# Designing a minibinder against a Neisseria VanZ family protein

The binder in this study covered a largely helical surface of a VanZ family protein from Neisseria, where aromatic and aliphatic side chains lay among scattered polar and charged ones.

Target sequence: MLTPTIPRNRWLLFSVLWLTAMLYQLLQESSGGTAPFPHFDKIAHFAIFFAQFWLLSKIWLNERYNIPIRSLVITAVCLAAVTETAQALFTNTRQGDWLDAIADIAGATTALWLAQKVQNAHRNI

Starting binder, 72 residues: PSFKKIILLFLAYIFAENEKDQSELLELLEEKNEKNNGGDNGKEKKEVVFVLKIPQEIMEFAFEFPVKFILQ

All structures and outcomes here were predicted by a structural model and, though plausible, have not been verified by experiment. Each step made two mutations in the parent, the best binder so far. The first parent had no reliable placement on the target.

## Step 1. N18G and F65H

Binder N18 in helix 1 became glycine and F65 in helix 2 became histidine; neither had assignable contacts. Predicted binding was weaker, and the pair was dropped. The variant also lacked a dependable pose, so contacts could not explain the result.

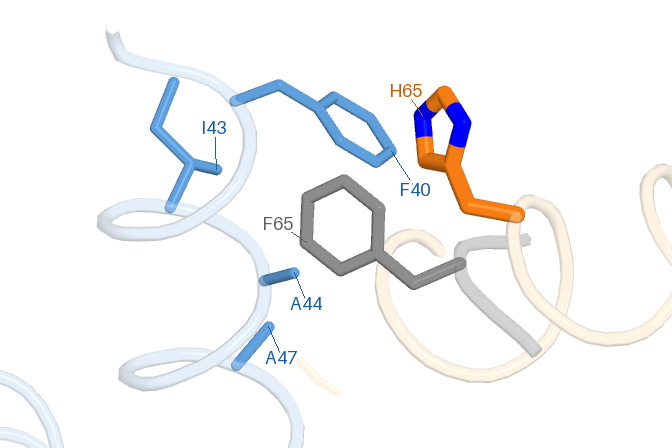
F65H near target F40, I43, A44 and A47, with the old side chain gray, the new one orange and target residues blue. These views use one predicted model apiece and draw its polar contacts as dashes; the text counts only contacts that most of the models share.

## Step 2. L11F and F65M

Binder L11 in helix 1 gained a ring while F65 lost one, again without known partners. Predicted binding was about the same, so the parent stayed. F11 lay against target L17, W18 and A21, and M65 against target F40 and A44, but plausible contacts alone brought no advantage.

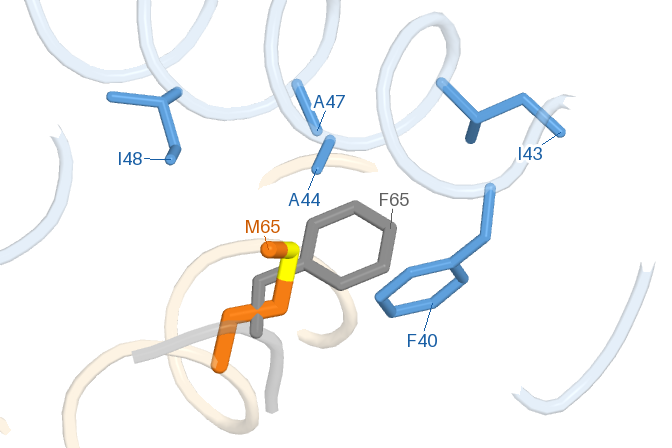
F65M beside target F40, I43, A44, A47 and I48.

## Step 3. F61N and K68L

In helix 2 of the still unplaced parent, F61 became polar and K68 hydrophobic. The variant was predicted to bind more weakly and was discarded. No trustworthy pose emerged to suggest why.

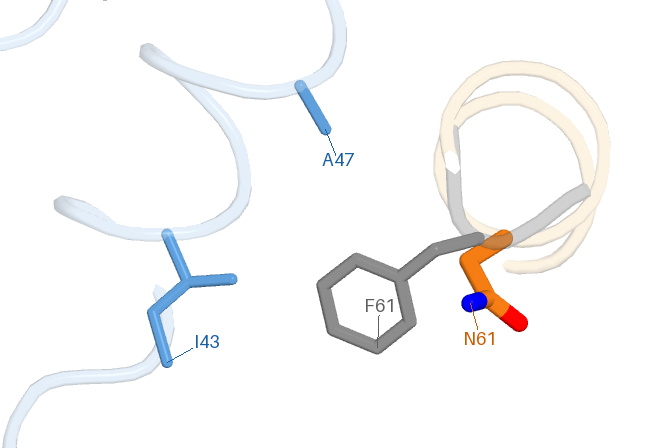
F61N near target I43 and A47.

## Step 4. L25E and P55A

Binder L25 in helix 1 became glutamate and P55 in helix 2 became alanine, neither having defined contacts. Predicted binding was stronger, and this became the parent. E25 hydrogen-bonded to target H122, while A55 nestled against target F50 and W54. Proline lacks the backbone NH that helices use for hydrogen bonding, so its removal may have helped, although neither mutation was tested alone.

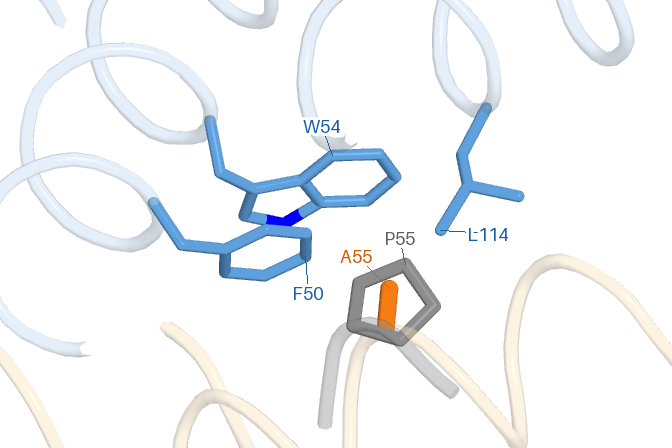
P55A with target F50, W54 and L114.

## Step 5. I7V and E47D

Both mutations shortened binder side chains: I7 had rested on target Y24, and E47 had formed a salt bridge with target K117. Predicted binding hardly changed, and the parent was retained. Neither replacement kept a steady contact, suggesting that those interactions were dispensable.

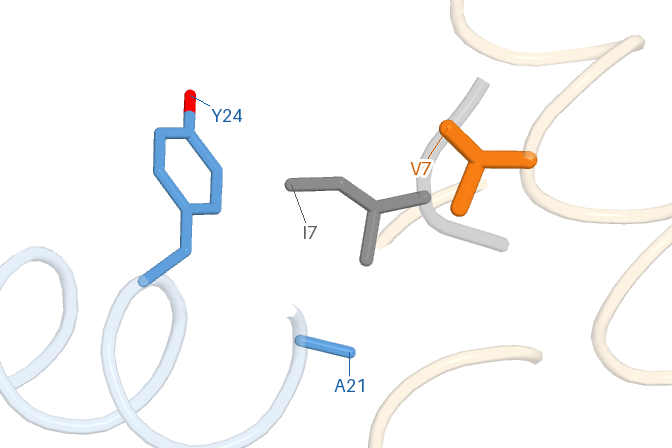
I7V near target A21 and Y24.

## Step 6. Y13W and F69V

Binder Y13, against target F14, grew larger, while F69, against target F40, shrank. With predicted binding similar, neither change was kept. W13 reached target L13 and F14, whereas V69 only grazed target Q25; a gain and a loss may have cancelled.

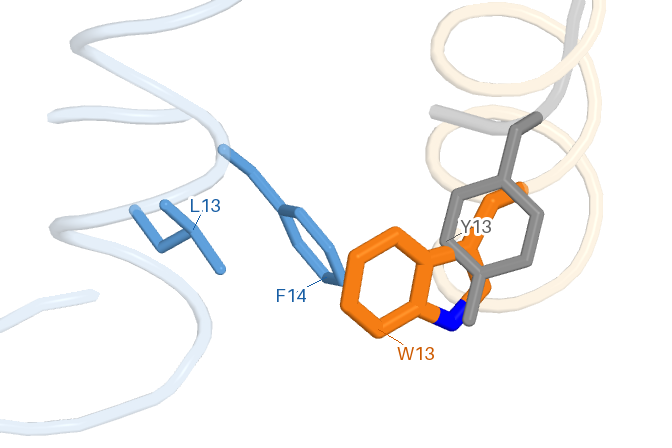
Y13W beside target L13 and F14.

## Step 7. F61W and F65I

Binder F61 had covered target I43 and A47, and F65 had brushed target F40. Replacing them left predicted binding level and the parent in place. I65 met target A44, but W61 scarcely reached target A47, and binder L11 lost target A21. A larger ring apparently offered no better fit.

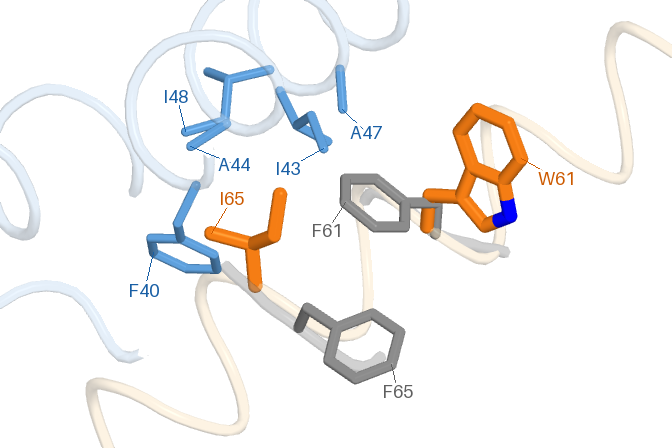
F65I and F61W near target F40, I43, A44, A47 and I48, with the old binder overlaid on the new pose.

## Step 8. L11P and Q22Y

In helix 1, L11 had contacted target W18 and A21, while Q22 had skimmed target W54 and K58. The variant was predicted to bind about as tightly and was not adopted. P11 retained target W18, and Y22 found no lasting partner. The contacts did not explain why a helical proline was tolerated here.

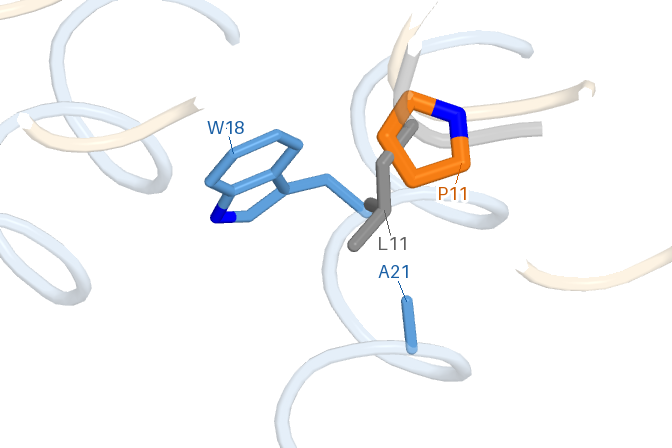
L11P with target W18 and A21.

## Step 9. E25L and L71P

Binder E25, hydrogen-bonded to target H122, reverted to leucine, and L71, against target Q25, became proline. Predicted binding held steady, so the parent remained. L25 lightly touched target V118, H122 and I125, and P71 grazed target Q28. This hinted that P55A mattered more in step 4, though new contacts, including a hydrogen bond from binder N18 to target K58, may have compensated.

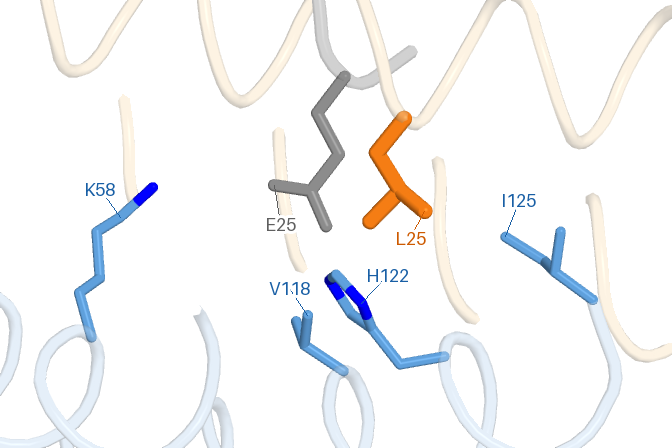
E25L among target K58, V118, H122 and I125.

## Step 10. L29F and F69S

Binder L29 in helix 1 had just reached target I125, and F69 in helix 2 had leaned on target F40. The variant was predicted to bind more tightly and became the parent. F29 spread across target A121, H122 and I125, while S69 hydrogen-bonded to target Q25. Binder F63 and P66 also gained contact with target W18, although L11 and N18 lost contacts. Broader packing, the hydroxyl's bond or both could have contributed.

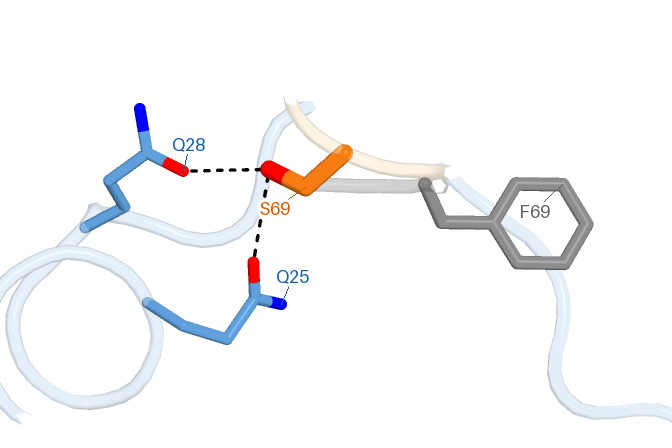
F69S near target Q25 and Q28, with the old binder overlaid on the new pose.

## Step 11. M59E and F63Y

In helix 2, M59 had sat among target F50, A51, W54 and L55, and F63 against target W18. Predicted binding weakened, and both mutations were rejected. E59 kept target F50 and W54, hydrogen-bonding to the latter, but lost A51 and L55; binder Y63 only brushed W18. Burying a charge probably cost more than a hydrogen bond repaid, though the tyrosine may have shared the blame.

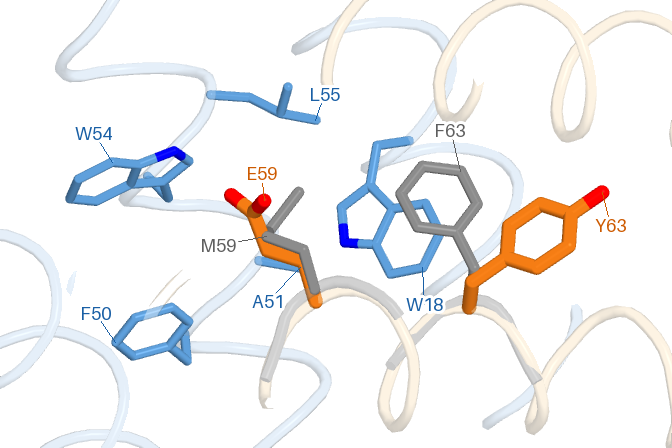
M59E and F63Y with target W18, F50, A51, W54 and L55.

## Step 12. E44D and L52F

Binder E44 had hydrogen-bonded to target N124, and L52 had touched target W54 and V118. Predicted binding was essentially unchanged, and the parent stood. Both replacements preserved those interactions, with D44 adding packing against target A121 and N124, so similar chemistry seemingly served equally well.

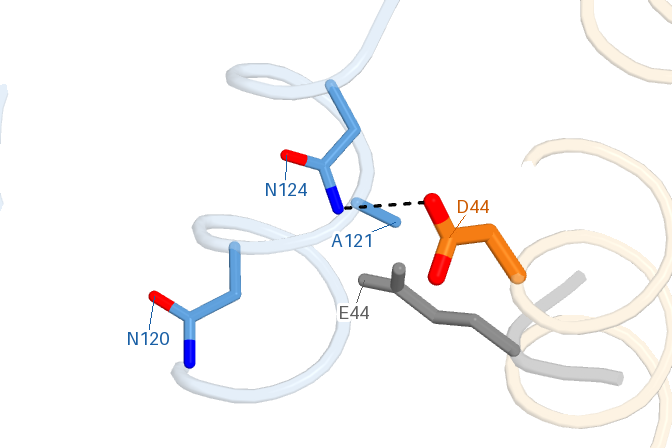
E44D beside target N120, A121 and N124.

## Step 13. F65Y and P66M

Late in helix 2, F65 had contacted target F40, A44 and I48, and P66 only target W18. Stronger predicted binding made this variant the parent. Y65 kept the same partners, while M66 reached target W18, A21, M22, Q25 and I48. Methionine plausibly filled a mostly hydrophobic space and relieved helix strain, but its effect was not isolated.

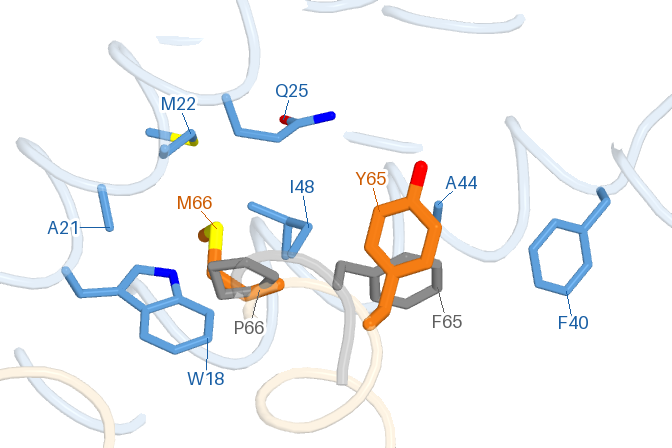
F65Y and P66M among target W18, A21, M22, Q25, F40, A44 and I48.

## Step 14. K32F and F61L

Binder K32 had lain against target I125, and F61 against target F40, I43 and A47. The new design was predicted to bind more tightly, and both mutations were carried forward. F32 stayed on I125, while L61 kept only A47. Phenylalanine may suit an isoleucine neighbour better than lysine does, but the contacts alone did not explain the gain.

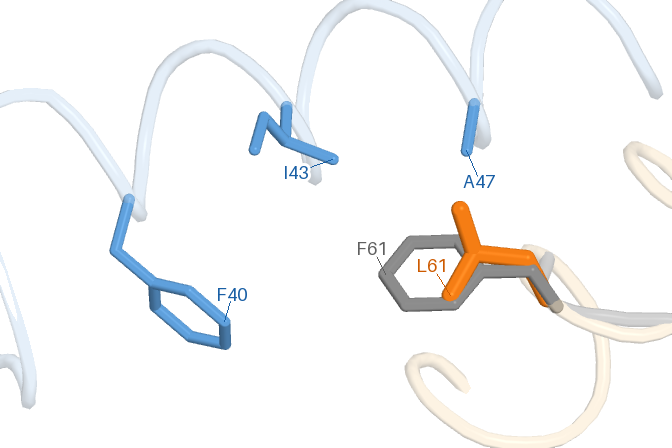
F61L near target F40, I43 and A47.

## Step 15. F10G and Y65H

Binder F10 had touched target L17, and Y65 target A44 and I48. Predicted binding stayed comparable, and neither mutation was retained. G10 had no stable contact, H65 met target F40, A44 and I48, and binder K45 and S69 lost their hydrogen bonds to the target. Histidine's tolerance here cast suspicion on N18G in step 1, although the parents differed.

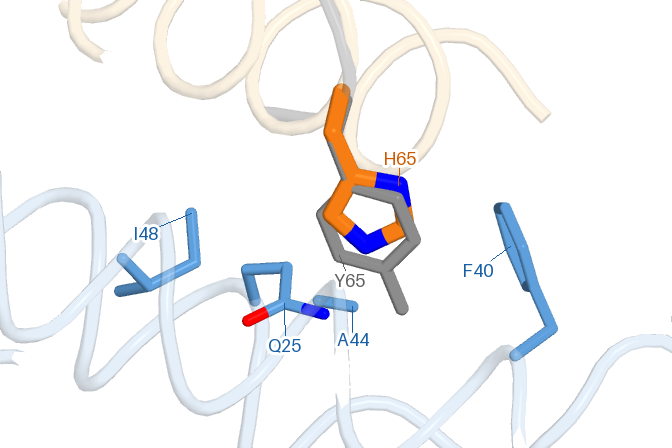
Y65H with target Q25, F40, A44 and I48.

## Step 16. I14L and D21Y

Binder I14 had contacted target F14 and L55, while D21 had touched target W11, salt-bridged K58 and hydrogen-bonded N62. Little changed in predicted binding, so the parent was kept. L14 added target L17 and W18, perhaps offsetting the polar bonds lost as Y21 merely rested against target W11 and K58.

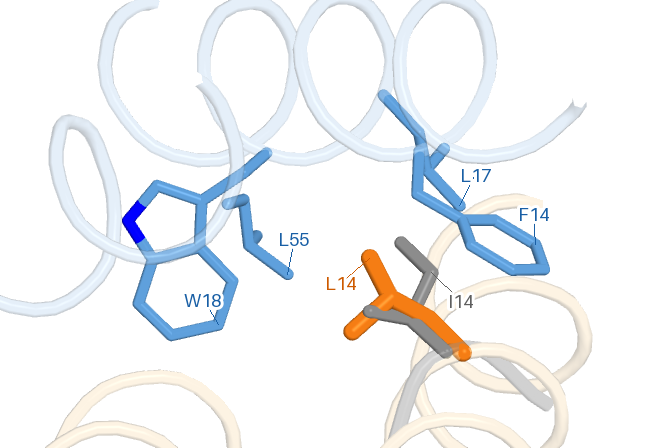
I14L among target F14, L17, W18 and L55.

## What the target wants from a binder

The best design came from step 14 and was predicted to bind far more tightly than the start, with a confidently modelled interface. It carried L25E, L29F, K32F, P55A, F61L, F65Y, P66M and F69S.

Final binder: PSFKKIILLFLAYIFAENEKDQSEELELFEEFNEKNNGGDNGKEKKEVVFVLKIAQEIMELAFEYMVKSILQ

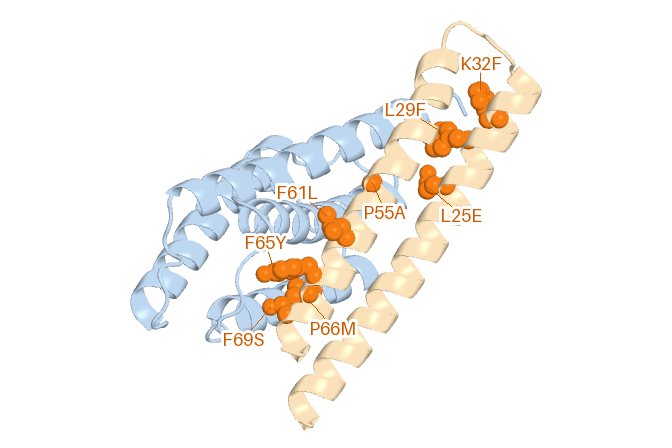
The final complex, with the target pale blue, the binder pale orange and side chains that differ from the start as orange spheres.

The predictions favored two helices presenting a broad hydrophobic face, though paired mutations left individual credit uncertain. On binder helix 2, they favored small alanine at 55 against target F50 and W54, and flexible methionines at 59 and 66 around target W54 and W18, respectively. On helix 1, they favored aromatic rings at 29 and 32 over target I125.

Polar contacts accompanied this packing, including binder S69 with target Q25 and binder D21 with target K58, but seemed more replaceable. Binder position 65 accepted varied side chains, and leucine sufficed at 61. The predictions argued tentatively against charge at binder position 59, asparagine at 61, glycine at 18, and proline at 55 or 66.